Scientist: A phenylalanine on a strand, beside a leucine-rich helix, marks this site on the Actinomycetes addiction module toxin RelE.

The target is: MSFPKFAFAADPRALDDLREAPTEIRDLALLSLQDLVHGEQRGQRLDDRHGQDLSDCRKLYVDAKVDWRIVYQERPAPAGSLHKREIFLVAMRPRAGFEAYNTAFHRLGRTRTTASPRATAARARSPRTVSVRTSASPTPQRRTVPVATAAPTAPLAQKGPSR

The starting minibinder is: SRLRYRIIGALSMLEDYLEQASDDEDAKKKYKELLDAFKADDTDSVEELKKMFSEINDIFLKDI

Co-folded model of the target and the binder:
């Protein structure tokens, strides 16, 4: 029985990122996303950068040898989901020039705070806890009624054979 | 096997996406065909499993 530990959801624009990326990058990103939903990997938590609060997001390298990032959030899963939490993909973009993070910040509808006297000095890592960051806004996401998907067909790989 | 594990994750992701973000009936039909094929497949043929994995991802990216 398969036991993905997380449901999956995504910003539609993040799925466009996968579609538009070079094929090798896209394939590696898809593998990384599967590791995330199985709980085999967990991205590094982001912090406030240049007045951009992304502390409720995590980043994962698409691959150790490429300079692309997956930016995602762990959110409560929708009511009725078989999972308590979901992986919500926000962006998959190059890291160069902070593109992945700038894109994620923009997609989340956030504006740069001006209270920070600037990214240069105020980067004392805003300690903003993100514990309530989970969307109170109900994305109209159908809970993953994995009617078909939750039918992992077999007694599963016991413990993920991840390396 | 690691590949079966990845197929399970990929099917789960695809179902979640199709249920929430797609009205594409062809994609939903192909998803159900792939799910049924995976459930019925008792082989550990690496080649066949790689084909399934590729098909799942193609639906995911094509409907995106």
């Amino acid at each position: 029985m398969s036991f993905p530990k997380f449901a999956f959801a995504a910003d539609p624009r993040a799925l466009d990122d996968l579609r538009e990326a070079p094929t090798e990058i896209r394939d590696l990103a898809l593998l990384s996303l599967q590791d995330l939903v199985h709980g085999e990997q967990r991205g590094q938590r982001l912090d406030d950068r240049h007045g951009q609060d992304l502390s409720d997001c995590r980043k994962l390298y698409v691959d150790a040898k490429v300079d692309w990032r997956i930016v995602y959030q762990e959110r409560p899963a929708p009511a009725g989901s078989l999972h308590k939490r979901e992986i919500f993909l926000v962006a998959m973009r190059p890291r160069a020039g902070f593109e992945a993070y700038n894109t994620a910040f923009h997609r989340l509808g956030r504006t740069r705070t001006t209270a920070s006297p600037r990214a240069t000095a105020a980067r004392a890592r805003s300690p903003r806890t993100v514990s309530v960051r989970t969307s109170a806004s109900p994305t109209p996401q159908r809970r993953t009624v994995p009617v078909a998907t939750a039918a992992p067909t077999a007694p599963l790989a016991q413990k993920g054979p991840s390396r | 096997s690691r590949l079966r594990y990845r197929i399970i994750g990929a099917l789960s992701m695809l179902e979640d996406y199709l249920e929430q973000a797609s009205d594409d009936e062809d994609a939903k039909k192909k998803y159900k065909e792939l799910l049924d094929a995976f459930k019925a497949d008792d082989t550990d043929s690496v080649e066949e499993l790689k084909k399934m994995f590729s098909e799942i991802n193609d639906i995911f990216l094509k409907d995106i």

Colleague: Every structure and binding effect here is computed rather than measured.

Scientist: Is the binder swap Arg2→Phe a gain or a loss?

Colleague: A predicted wash, so the start remains the current lead. Arginine only grazes target Pro161, and phenylalanine finds no lasting partner.

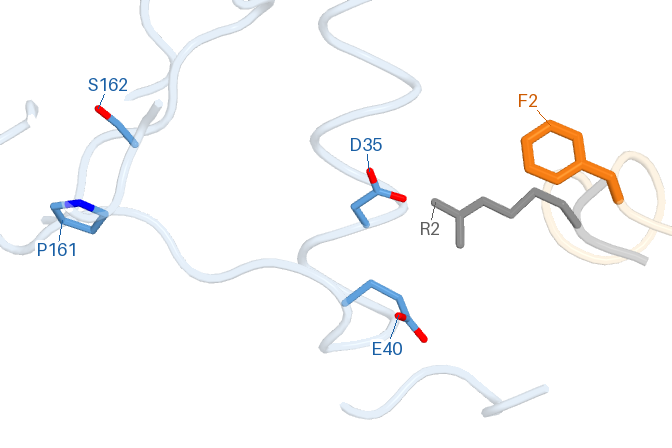
Arg2→Phe, with the old side chain gray, the new one orange, and target residues including Glu40 and Pro161 blue. Dashes in these pictures mark polar contacts in a single prediction; the text goes by what most predictions agree on, which may be fewer bonds.

Scientist: Should I prioritize Arg2→Asn with Lys39→Gln?

Colleague: No particular reason; predicted binding is about unchanged. The brush with target Pro161 goes, and neither residue at binder position 39 engages the target.

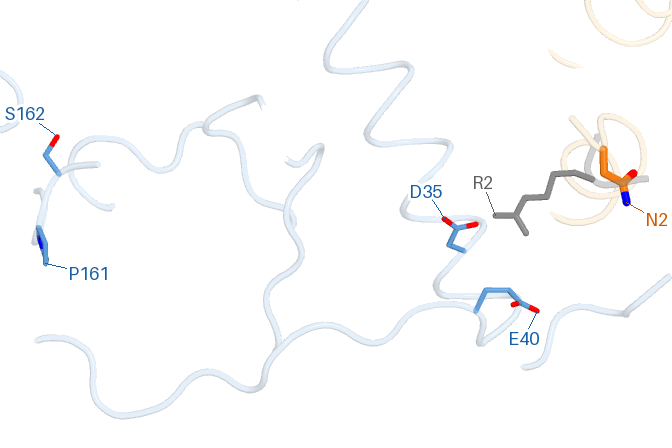
Arg2→Asn, with target Asp35, Glu40, Pro161 and Ser162.

Scientist: Does Glu15→Lys improve on the current lead?

Colleague: Yes, modelled binding improves, and the swap is kept. Neither side chain holds a target contact, so contacts don't explain why reversing this charge helps.

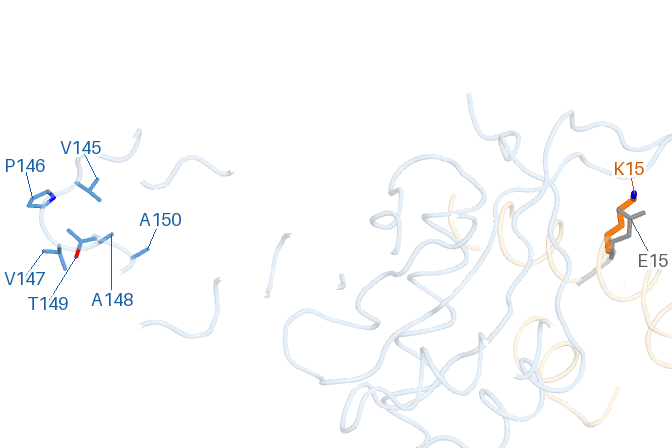
Glu15→Lys, with target Val145 through Ala150.

Scientist: Is Tyr5→Glu with Lys62→Asp a gain or a loss?

Colleague: A predicted loss, so both are dropped. Binder Tyr5 lies against target Ser2, His38 and Glu40, hydrogen-bonding to the latter two. Glutamate keeps none of that, and the binder shifts. Binder position 62 also loses a faint contact with target Arg19. Removing the ring and putting an acid near Glu40 is the likelier cause, though the swaps aren't separated.

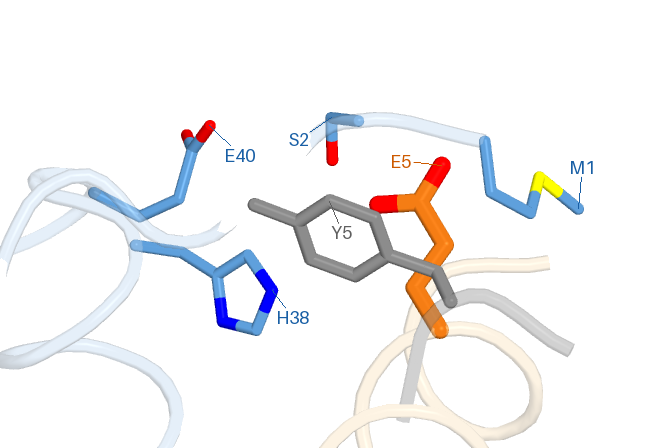
Tyr5→Glu, with target Met1, Ser2, His38 and Glu40.

Scientist: Should I prioritize Ile8→Ser with Ser12→Trp?

Colleague: Not especially; expected binding is similar, and the current lead stays. Both original residues touch target Pro4. In a shifted pose, the new serine meets target Met1 and Ser2, while tryptophan covers Met1, Phe3 and Pro4, and both hydrogen-bond to Ser2's backbone. Links to target Glu40 and Leu33 are lost, perhaps cancelling the benefit.

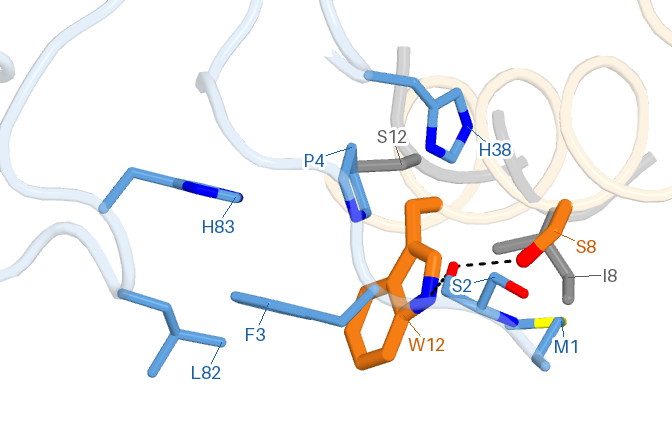
Ile8→Ser and Ser12→Trp, with target residues including Met1 through Pro4.

Scientist: Does Leu14→Ser improve binding?

Colleague: Yes, in the prediction, and it joins the current lead. Neither residue contacts the target steadily, so the effect may be indirect. Binder Phe60 and Leu61 gain contacts with target Arg19, and binder Gln20 with target Pro78, although others go, including a salt bridge to target Asp35.

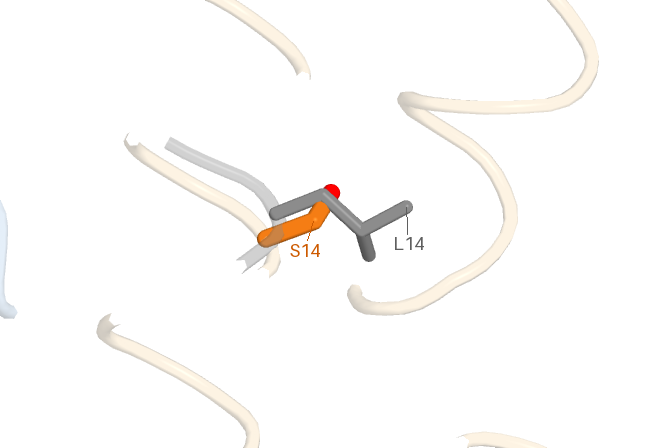
Leu14→Ser, with no target residue close enough to draw.

Scientist: Gain or loss for Leu61→Tyr with Ile64→Trp?

Colleague: A large predicted loss, so neither stays. Binder Leu61, on the third helix, nestles against target Leu18, Arg19 and Leu30, while the binder's terminal Ile64 touches Arg19. The variant can't be placed reliably. Larger rings may crowd this patch, but neither can be blamed alone.

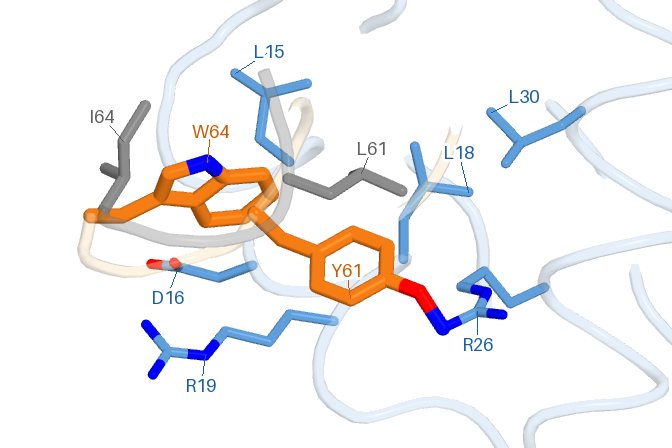
Leu61→Tyr and Ile64→Trp, with target residues including Leu18, Arg19 and Leu30.

Scientist: Does Asp41→Ala with Ser45→Asp deserve priority?

Colleague: Yes, predicted binding rises sharply, and both carry forward. These binder loop positions have no stable target contact before or after. The binder repositions: its Arg6 regains the salt bridge to target Asp35, its Ala10 meets target Gln34, and its Tyr17 reaches target Phe8, while its Tyr5 leaves target His38. The loop may influence how the helices sit, but this round can't divide the credit.

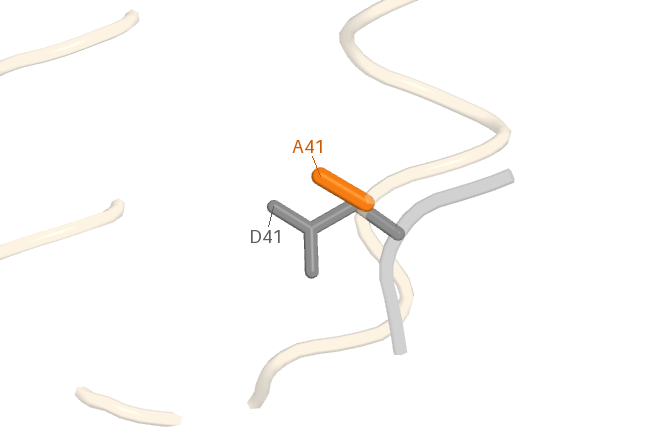
Asp41→Ala, with the old binder laid onto the new pose and no target residue close enough to draw.

Scientist: Does Phe53→His with Leu61→Tyr beat the current lead?

Colleague: No, computed binding declines steeply. Binder Phe53 rests on target Asp27 and Leu31, whereas histidine hydrogen-bonds to target Gln34. Tyrosine touches target Arg26 and Leu30 but gives up leucine's hold on Leu18 and Arg19, and the pose moves. Both swaps put polar groups into packed positions, which may explain the decline.

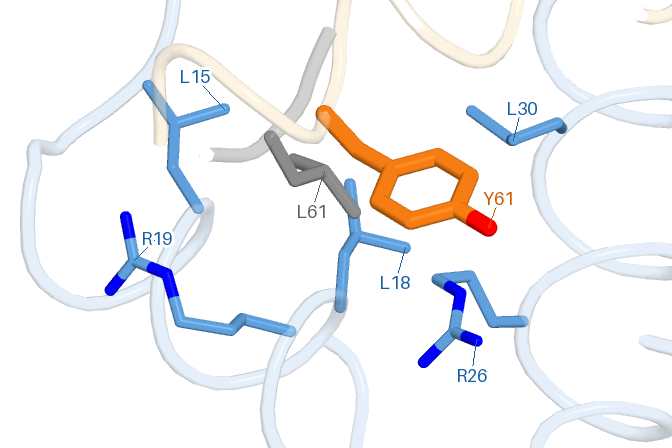
Leu61→Tyr, with target residues including Leu18, Arg19, Arg26 and Leu30.

Scientist: Is Met13→Val a gain or a loss?

Colleague: Neither, by prediction, so methionine stays. From the first helix it reaches target Phe8, Leu33 and Val37. The shorter valine retains Phe8 and Val37, apparently enough hydrophobic contact.

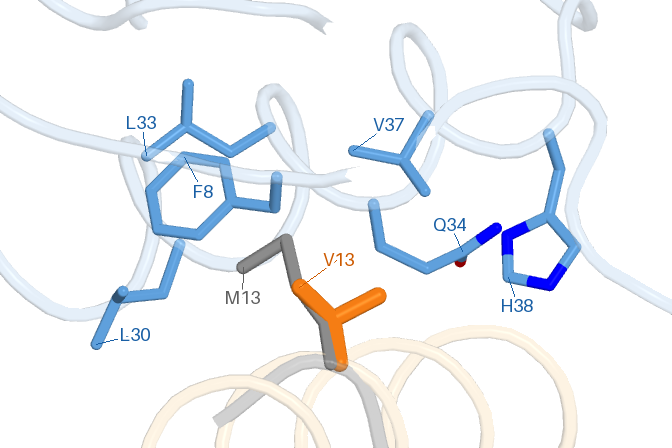
Met13→Val, with target residues including Phe8, Leu33 and Val37.

Scientist: Should I prioritize Phe53→Tyr?

Colleague: No, expected binding falls. Like histidine, tyrosine leaves target Asp27 and Leu31 and hydrogen-bonds to Gln34. The binder shifts, and its Tyr17 loses target Phe8 and Ala9. Since only a hydroxyl is added, this position seems to prefer a wholly nonpolar ring.

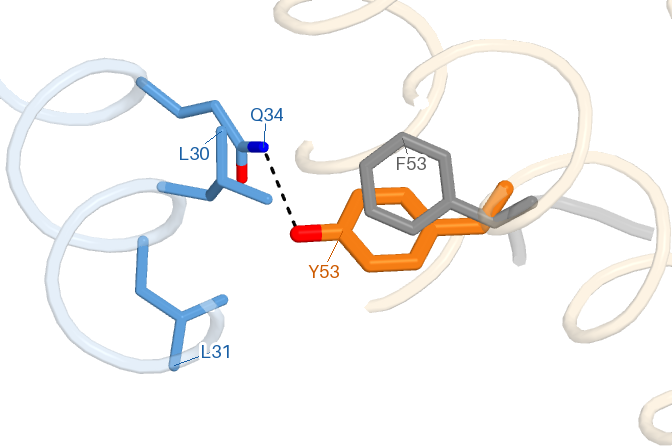
Phe53→Tyr, with the old binder laid onto the new pose beside target Leu30, Leu31 and Gln34.

Scientist: Is binding improved by Gly9→Ile with Phe53→Asp?

Colleague: No, it is predicted to decline greatly, and no dependable pose emerges. Binder Gly9 skims target Met1, Gln34 and His38, so isoleucine may lack room. Aspartate replaces the ring with a negative charge where it could repel target Asp27. Either might be responsible.

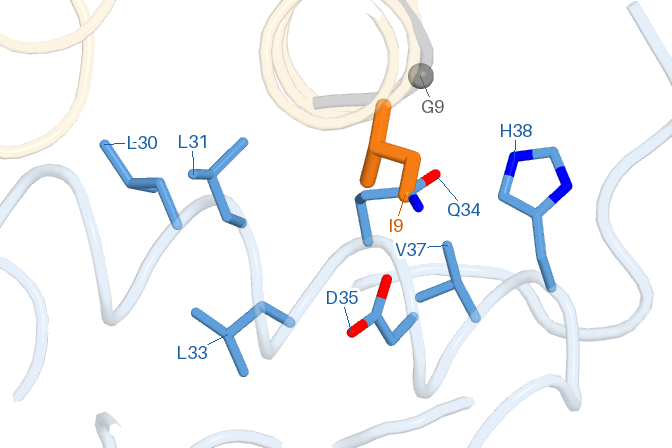
Gly9→Ile, laid onto the earlier pose, with target residues including Gln34 and His38.

Scientist: Would you call Gln20→Asp with Ile64→Tyr a gain or a loss?

Colleague: A wash in the model, so neither is adopted. Binder position 20 loses only a glancing contact with target Phe8. Tyrosine, like isoleucine, leans on target Leu15 and keeps the backbone hydrogen bond with Arg19, suggesting room for a ring at this terminus.

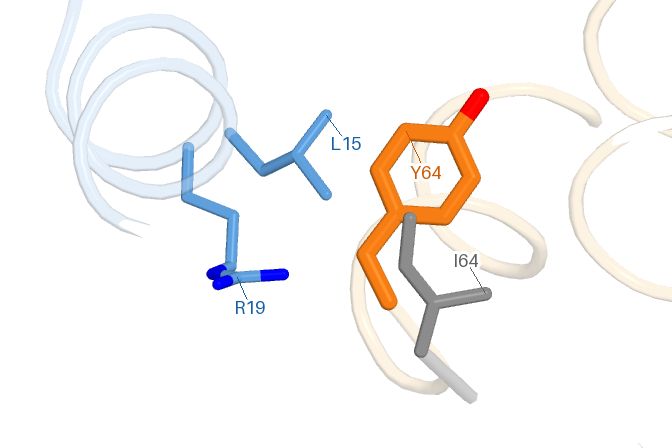
Ile64→Tyr, with target Leu15 and Arg19.

Scientist: Should Ser54→Val be a priority?

Colleague: No, predicted binding falls a long way. Binder Ser54, on the third helix, hydrogen-bonds with target Arg26. Valine has no hydroxyl and holds no target contact. The pose changes too, taking binder Tyr17 off the target's strand. That small polar link probably helps seat the binder.

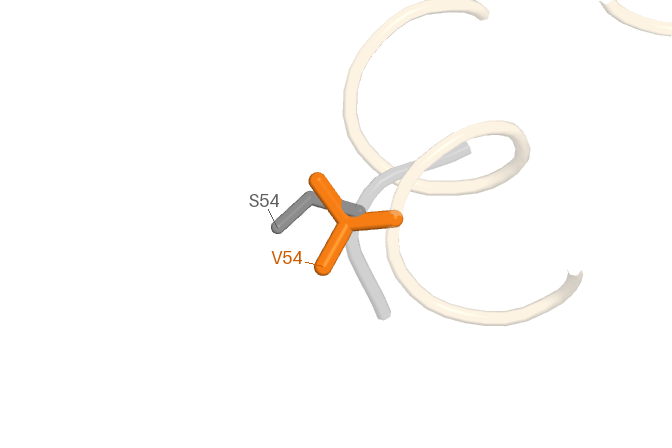
Ser54→Val, with the old binder laid onto the new pose and no target residue close enough to draw.

Scientist: Does Tyr5→Arg with Asp63→Asn improve on the current lead?

Colleague: No, modelled binding is on a par, so the current lead stands. Binder Tyr5 touches target Met1 and hydrogen-bonds to Ser2 and Glu40. Arginine instead forms a salt bridge with Glu40, which may compensate as the earlier glutamate cannot. Binder position 63 has no regular partner either way.

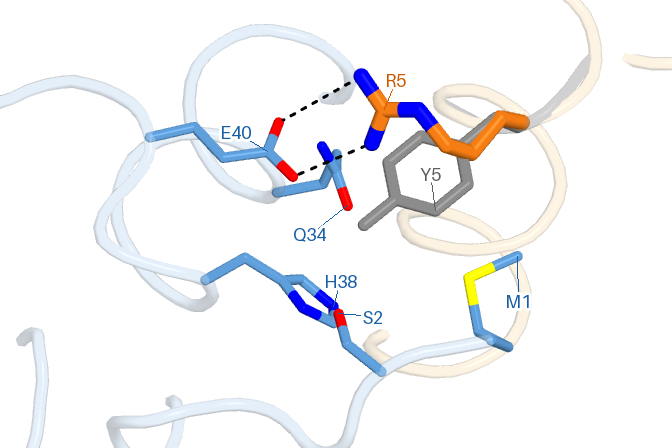
Tyr5→Arg, with target residues including Met1, Ser2 and Glu40.

Scientist: Is Ala10→Ser with Leu61→Asp a gain or a loss?

Colleague: A heavy predicted loss, with no trustworthy placement. Binder Ala10 sits against target Gln34, and binder Leu61 against target Leu18, Arg19 and Arg26. An acid might seem suited to those arginines, but it sacrifices leucine's nonpolar surface. That is a plausible cause, though serine may contribute.

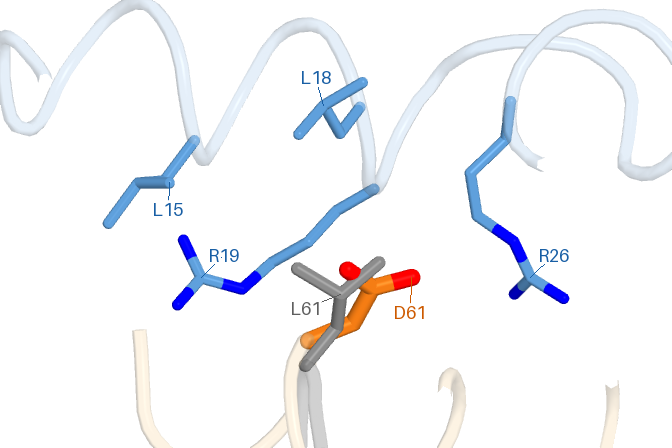
Leu61→Asp, laid onto the earlier pose, with target Leu15, Leu18, Arg19 and Arg26.

Scientist: Should I prioritize Arg6→Lys?

Colleague: No particular reason; computed binding is much the same, so arginine stays. Lysine keeps the salt bridge to target Asp35 and trades contact with target Leu31 for a bridge to Glu40. The positive charge may be what matters.

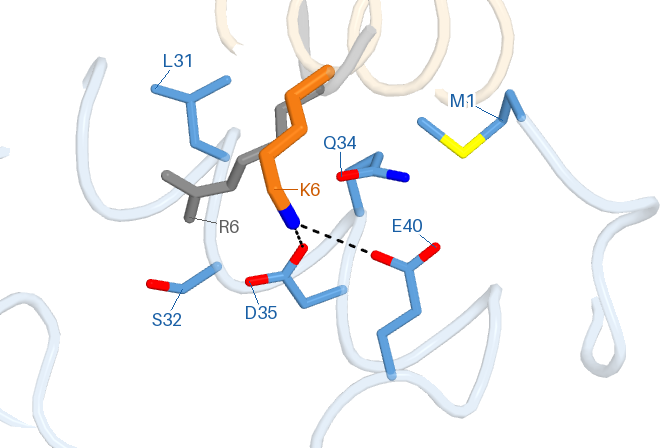
Arg6→Lys, with target residues including Leu31, Asp35 and Glu40.

Scientist: Which design comes out best overall?

Colleague: The one carrying Leu14→Ser, Glu15→Lys, Asp41→Ala and Ser45→Asp. It is predicted to bind far better than the start, with a confidently modelled interface, although none of those residues steadily touches the target.

Its sequence is: SRLRYRIIGALSMSKDYLEQASDDEDAKKKYKELLDAFKAADTDDVEELKKMFSEINDIFLKDI

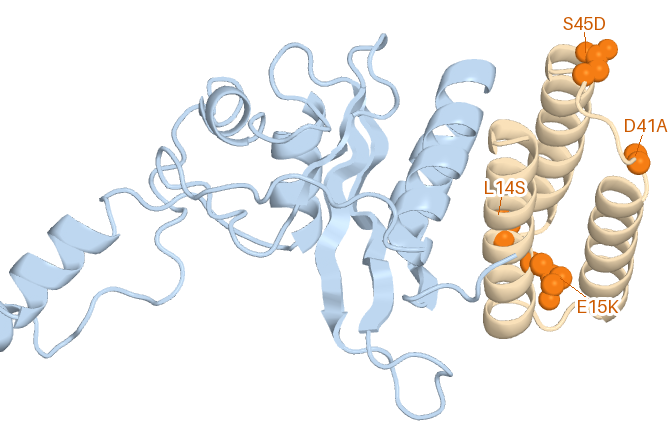
The whole final complex, with the target pale blue, the binder pale orange, and side chains that differ from the start as orange spheres.

Scientist: So what does this target want from a binder?

Colleague: The predictions favor two helices pairing nonpolar packing with specific polar links. On the binder's third helix, that means Phe53 against target Asp27 and Leu31, Leu61 against target Leu18 and Arg19, and a small hydrogen-bonding Ser54 facing target Arg26, which also pairs with binder Asp58.

On the first helix, they favor methionine or valine at position 13 for target Phe8 and Val37, with binder Tyr17 alongside. Position 6 suits a positive charge for target Asp35, and position 5 suits tyrosine or arginine for target Glu40.

They disfavor polar replacements for binder Phe53, and valine at 54. Tyrosine or aspartate at 61, glutamate at 5 and isoleucine at 9 also look risky, though each appears only in paired swaps. With the interface residues preserved, the predictions favor exploring positions outside direct contact.